Changes to a minibinder against a Kre9/Knh1-like domain protein

The target is a yeast cell wall synthesis Kre9/Knh1-like N-terminal domain-containing protein from Agaricales.

Target sequence: MFLKSLTALALASFSAARIILQVPTNPVVGAETDINWSSDSASDPQSFTLFLLDANNLPFGLSANFGEVETSTGGTTVTIPSTVHEGQYVLRAVNSTSVDFVFATSPQFDITT

Starting binder sequence: GKLMTKEELRRVIEAVRERAREYGVEISYRIRLKEREGRYEVRMRMRRGDKEIRLHIYVDRETTPNNVRLRLLYYFAQIRQGESGRVIVYIVPQ

Predicted structure:
């Protein structure tokens, strides 16, 4: 895996966004999962879109779009779609109108069945 | 919930296709309704110069046109960045 996802994270840091996506606790395919983040900068966007990416198939492995969330809520509950296979993933917070603009990428985590 | 029609799906793809053309990206596609499965099957090619992304997309009828648009824009960005390859994509409700 080349550092393309790390490059995206560096761009988010460069843009002064300070959203930090936390690793979900025990995410399971087909189940509801809580996703949490912190945001501590007035320059953070008011909202962002949450993507789930297959860490072993970047950049093409966009496995789910959990939708747009309000930054200030600090968290959301999503369902991991049944079309997601078990494996290694990252979450990515992106600009909802320019999805190649990345605000944050989570650490890698496992999703099980 | 409301099921997305084939015409609504076609309209969102055509909007992306028009935008892609402005950047020298040609998109061709065909849509098949898999009614018993509740989804559309879309076979799509995005081409820019000698680069091509071939997409085999399963679109759940319960998803929205906007969700489809964002997923297509993701791959549009990839071919603009010089990526090429083949991918299977599942687009399901958010």
């Amino acid at each position: 895996m080349f550092l393309k996802s790390l490059t995206a994270l560096a761009l988010a840091s460069f843009s002064a966004a300070r959203i930090i996506l936390q690793v979900p606790t025990n995410p399971v395919v087909g189940a509801e999962t809580d996703i949490n983040w912190s945001s501590d900068s007035a320059s953070d966007p008011q909202s962002f879109t949450l993507f789930l990416l297959d860490a072993n198939n970047l950049p093409f492995g966009l496995s789910a779009n959990f939708g747009e969330v309000e930054t200030s809520t600090g968290g959301t509950t999503v369902t991991i779609p049944s079309t997601v296979h078990e494996g290694q993933y990252v979450l990515r917070a992106v600009n909802s109108t320019s999805v190649d603009f990345v605000f944050a990428t989570s650490p890698q985590f496992d999703i099980t069945t | 919930g409301k099921l997305m029609t084939k015409e609504e799906l076609r309209r969102v793809i055509e909007a992306v296709r028009e935008r892609a053309r402005e950047y020298g990206v040609e998109i061709s596609y065909r849509i098949r309704l898999k009614e018993r499965e509740g989804r559309y099957e879309v076979r799509m090619r995005m081409r820019r110069g000698d680069k091509e992304i071939r997409l085999h997309i399963y679109v759940d009828r319960e998803t929205t046109p906007n969700n489809v648009r964002l997923r297509l824009l993701y791959y549009f960005a990839q071919i603009r960045q010089g990526e090429s390859g083949r991918v299977i994509v599942y687009i399901v409700p958010q």

Every structure and every shift in binding described here is a computed prediction, with no measurement to confirm it.

1. R71T/Q81F/E83Y, in the binder's helix 2 and the following loop, is predicted to strengthen binding greatly. R71 packed against the target's L62 and hydrogen-bonded to its backbone, whereas the shorter T71 bonds to the target's N65. F81 makes no lasting contact, and Y83 keeps E83's packing on the target's P59 but not on F60. The binder also repositions, bringing its Y58 onto the target's T83 and its L70 onto T49. The new fit may matter more than any single side chain. All three changes are carried forward.

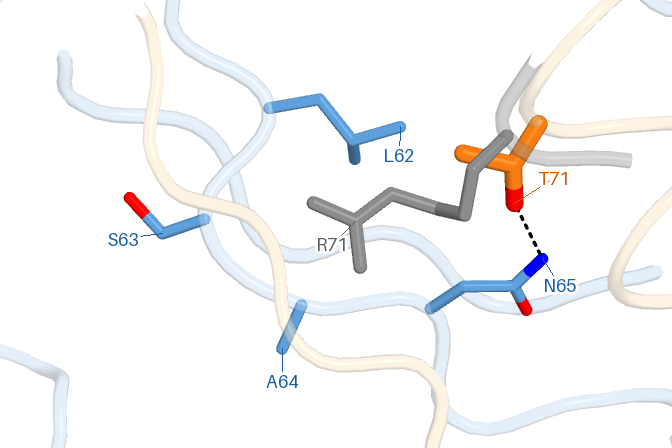
R71T near the target's L62, S63, A64 and N65, with the old side chain gray, the new one orange and target residues blue. These views use one predicted model apiece and draw its polar contacts as dashes; the discussion ignores those that don't recur across predictions.

2. A77K, in helix 2, scores about level with the best design so far and is not kept. A77 only grazed the target's D100, while lysine packs against it and forms a salt bridge. The cost of desolvating both charges and ordering a flexible side chain may cancel the attraction.

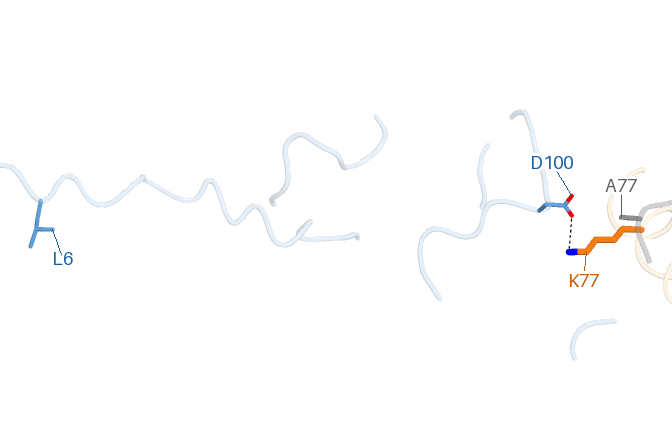
A77K with the target's L6 and D100.

3. Y75W, also in helix 2, is strongly disfavored by the calculation and is dropped. Y75 packed on the target's F60 and L62 and hydrogen-bonded to their backbone. Tryptophan loses those bonds while packing on F60, G61 and L62. Although it touches more of this target loop, the double ring may be too bulky to sit well there.

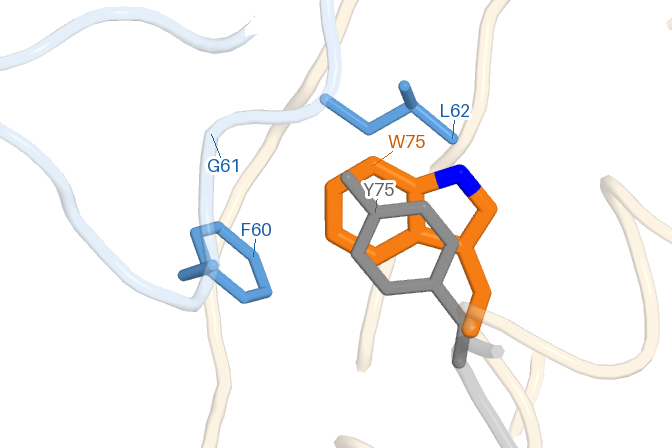
Y75W with the target's F60, G61 and L62.

4. With T71L/Y74I/S84L/I88L, the candidate is expected to be a much weaker binder and is set aside. The model cannot place it reliably on the target. In helix 2, leucine cannot make T71's hydrogen bond to the target's N65, and isoleucine removes the Y74 ring that lay against the target's F51, L62 and V99 and bonded to the P59 backbone. S84 in the loop and I88 in strand 4 had only marginal contact, so the helix changes are the likelier causes.

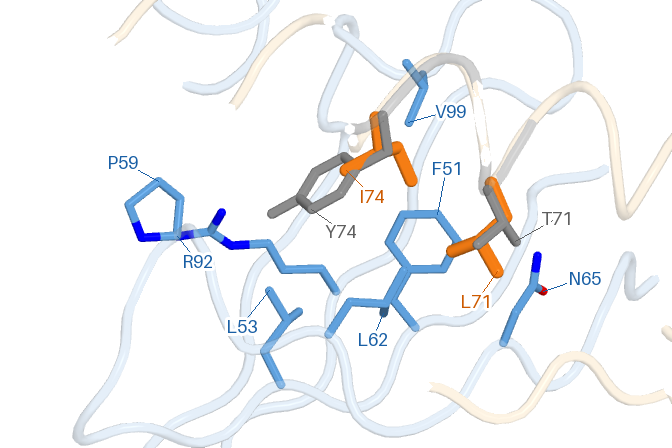
Y74I and T71L laid onto the earlier design's pose, with target residues including F51, P59, L62, N65 and V99.

5. L70F, in helix 2, is expected to hurt badly and is not adopted. L70 packed against the target's T49, S96 and V99, and with phenylalanine no dependable binding arrangement emerges. Since both side chains are hydrophobic, the size and rigid shape of the ring probably suit this spot less well.

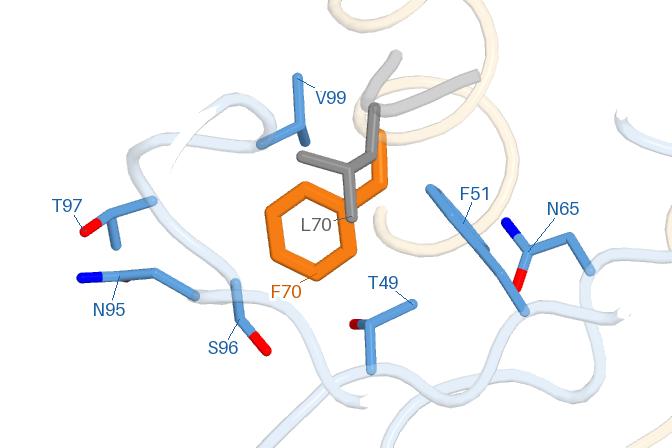
L70F with target residues including T49, F51, S96 and V99.

6. N67S/Y74W/F81L, all in helix 2, scores far below the best design so far and is discarded. S67 keeps the backbone hydrogen bond to the target's N65, and position 81 stays clear of the target. W74 retains the tyrosine's contacts, including the bond to the target's P59 backbone, and adds packing on L53 and P59. These contacts do not explain the loss. Strain from the larger ring is possible, but that change is not isolated.

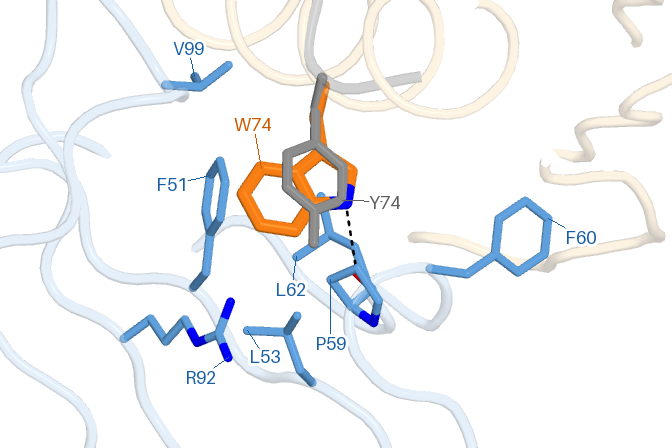
Y74W with target residues including F51, L53, P59, L62 and V99.

7. The calculation disfavors N66S/L70I/L73Q/A77G, again all in helix 2, and the best design so far stands. I70 packs on the target's F51 instead of T49, S96 and V99. S66 loses a faint contact with the target's S96, while Q73 and G77 remain peripheral. The binder shifts, gaining some contacts but losing those of its T71 with the target's N65 and its Y58 with T83. Glycine and branched isoleucine also suit a helix less well than the residues they replace, which may contribute.

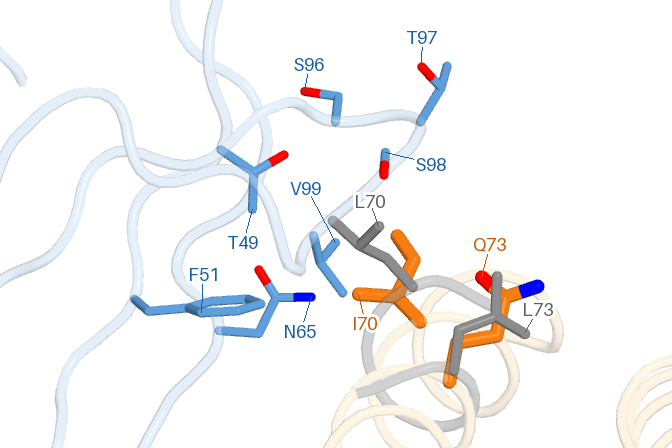
L70I and L73Q with target residues including T49, F51, S96 and V99.

8. Y75F, in helix 2, is predicted to strengthen binding and is carried forward. The ring still packs on the target's F60 and L62, but without the hydroxyl it no longer bonds to their backbone. Those bonds apparently did not repay the cost of burying a polar group. This also suggests that tryptophan's problem here was its size or shape rather than the missing bonds.

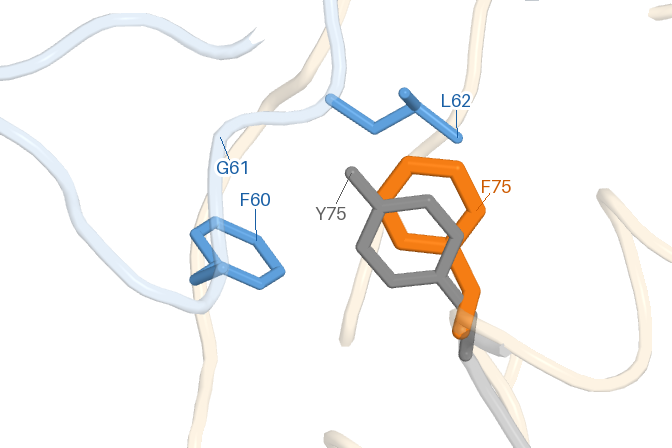
Y75F with the target's F60, G61 and L62.

9. Y58L/F75V/A77F/Y90L is expected to hurt severely and is rejected. The candidate has no reliable placement on the target. It removes the rings of Y58 in strand 3, F75 in helix 2 and Y90 in strand 4, which packed on the target's T83, F60/L62 and P81, respectively. It also puts a bulky ring where A77 just brushed the target's D100. Lost packing is a plausible cause, though the blame cannot be divided.

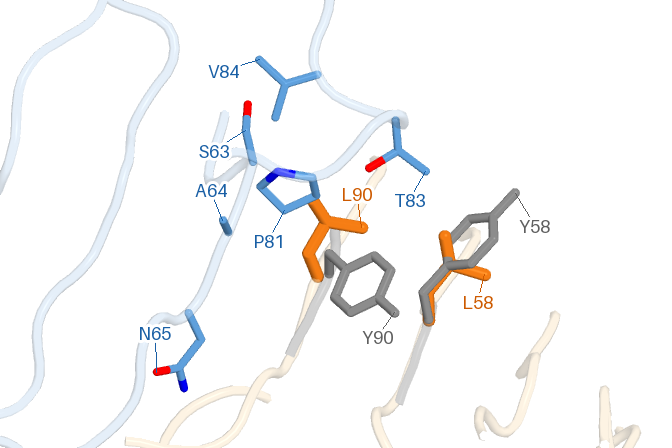
Y90L and Y58L laid onto the earlier design's pose, with target residues including S63, N65, P81 and T83.

10. E62K/L73D/Y90E/V92L is favored by the calculation and becomes the best design so far. In strand 4, E90 keeps the backbone pairing with the target's S63 and N65 and the packing on P81, and adds a hydrogen bond to T83. In the loop beyond, L92 keeps its backbone bond to the target's N65 and extends its packing from F66 to P81. The binder's K62, in another loop, makes no steady contact. In helix 2, D73 settles against the target's V99, R69 now bonds to the S96 and T97 backbone, and L70 reaches S98. The gain may be shared between strand and helix.

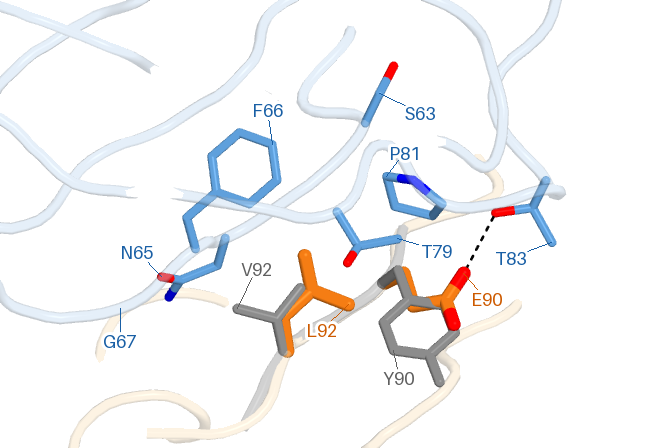
Y90E and V92L with target residues including S63, N65, F66, P81 and T83.

11. N67Y/L70H/F75Y/E90K is predicted to weaken binding sharply and is not retained. How it would sit on the target is uncertain. In helix 2, a large ring replaces N67 beside the target's N65, polar histidine replaces the leucine that packed on the target's F51 and V99, and position 75 regains the hydroxyl it did better without. In strand 4, lysine reverses the charge of the residue that bonded to the target's T83. Any of these could contribute.

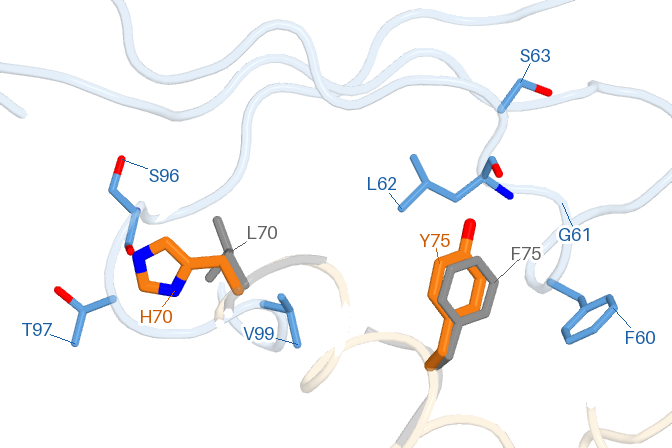
L70H and F75Y laid onto the earlier design's pose, with target residues including F60, L62, S96 and V99.

12. Q78R, in helix 2, leaves predicted binding essentially unchanged, so glutamine stays. Q78 packed on the target's P59 and F60. Arginine keeps the F60 contact and bonds to the P59 backbone, but brings its positive charge near the target's R92. The binder's Y74 gains contacts with the target's F60 and G61, while its L70 loses S98. Gains and penalties seem to balance.

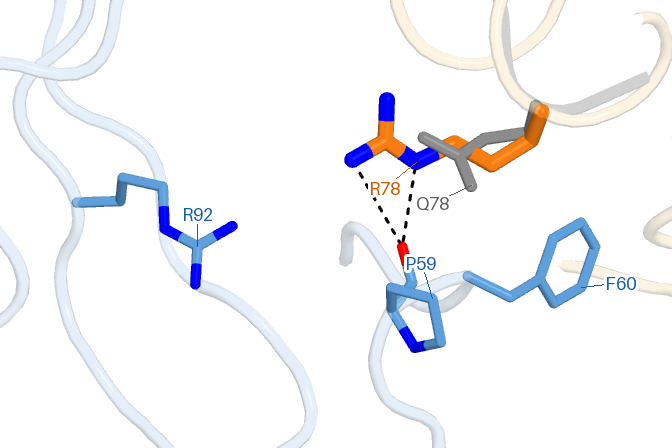
Q78R with the target's P59, F60 and R92.

13. Y74K/V89I/L92F scores far below the best design so far and goes no further. No trustworthy arrangement of the complex is found. Lysine puts a charge in helix 2 where tyrosine lay against the target's hydrophobic F51, L53, L62 and V99, which is a likely source of trouble. The other changes enlarge V89 in strand 4, which packed on the target's L62 and S63, and L92 in the loop, which packed on F66 and P81. They may add to the loss.

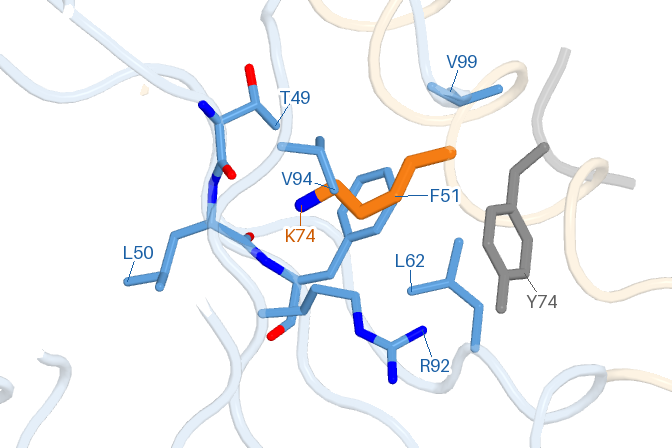
Y74K laid onto the earlier design's pose, with target residues including F51, L62, R92 and V99.

14. The calculation strongly disfavors Y74L/F75W/G85Y/L92F, and none of it is kept. In helix 2, L74 still packs on hydrophobic target residues but loses L53 and the bond to the P59 backbone, while W75 trades the target's F60 for G61. Y85, in strand 4, reaches the target's N57, and the loop's F92 keeps the leucine's contacts. Elsewhere, the binder's R69 loses its bond to the target's S96, V89 its packing on S63, and E90 its bond to T83. Tryptophan at 75 fared badly alone, so it is a reasonable suspect.

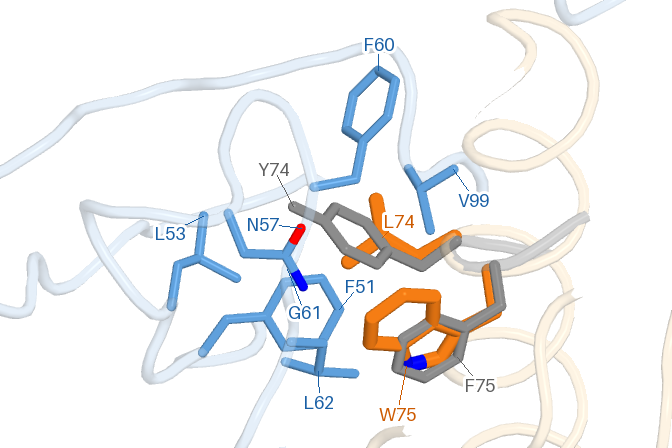
Y74L and F75W, with the old binder laid onto the new pose and target residues including F51, L53, F60, G61 and L62.

15. V89E, in strand 4, is expected to give a much weaker binder, and valine stays. V89 packed on the target's L62 and S63, whereas glutamate leaves both and only skims T83. The binder's L70 also loses packing on the target's S98, and its Q94 on E68, although its N67 gains a bond to N65. A charged side chain is probably ill suited to this snug spot beside a leucine.

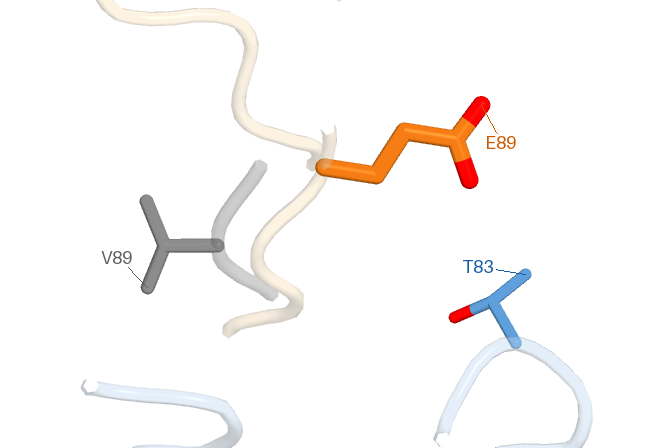
V89E, with the old binder laid onto the new pose and the target's T83 drawn.

16. L70F/G85Q/V89I/L92I is predicted to weaken binding greatly and is left out. This time F70 does find a place, packing on much the same target residues as leucine but exchanging S98 for N95. Its helix 2 neighbors N66 and R69 lose their bonds to the target's S96 backbone, suggesting that the ring disturbs the local fit. In strand 4, I89 keeps the target's L62 but loses S63, and Q85 makes only glancing contact. The loop's I92 matches the leucine's contacts. The result agrees with L70F alone, though it does not clear the other changes.

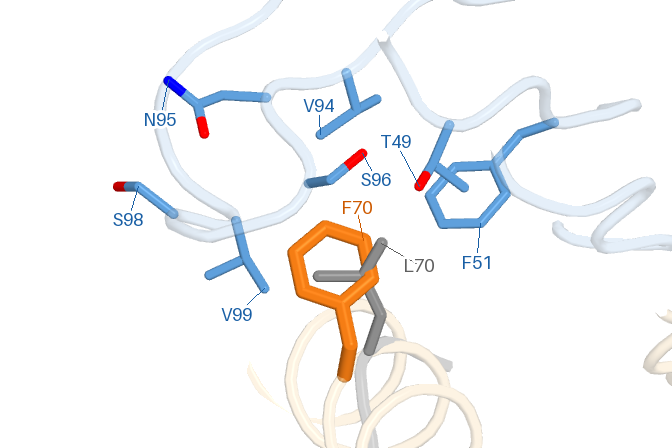
L70F with target residues including T49, F51, N95, S96 and V99.

The best design overall is candidate 10, which carries E62K/R71T/L73D/Y75F/Q81F/E83Y/Y90E/V92L. It scores far above the starting binder, and its interface is modelled with confidence.

Final binder sequence: GKLMTKEELRRVIEAVRERAREYGVEISYRIRLKEREGRYEVRMRMRRGDKEIRLHIYVDRKTTPNNVRLTLDYFFAQIRFGYSGRVIVEILPQ

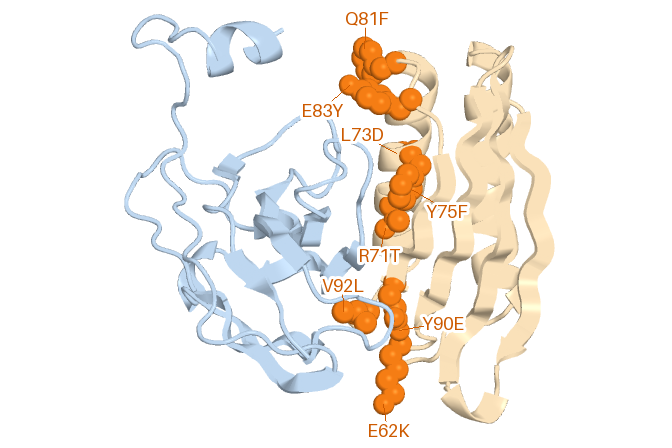
The whole final complex, with the target pale blue, the binder pale orange and side chains that differ from the start as orange spheres.

The predictions favor a binder that covers this target's hydrophobic patch with a helix and pairs a strand with its backbone. On the helix, they favor leucine at 70 against the target's T49, F51 and V99, tyrosine at 74 against F51, L53 and L62 with a bond to the P59 backbone, and phenylalanine at 75 against F60 and L62. Every replacement at 70 or 74 fared worse, although only L70F was tried alone. Around this core, the binder's T71 bonds to the target's N65, and its N66 and R69 bond to the backbone of the S96 loop.

Along the strand, the favored design pairs the backbone of its positions 90 and 92 with the target's S63 and N65. It uses a small hydrophobic valine at 89 against the target's L62, glutamate at 90 bonding to T83, and leucine at 92 against F66 and P81. Only the valine is supported by a single change.

The calculations argue against phenylalanine at binder position 70, tryptophan or the tyrosine hydroxyl at 75, and glutamate at 89. Added positive charge at 77 or 78 brings no predicted benefit. Well-fitted hydrophobic side chains appear to matter more here than extra bulk or extra polar contacts.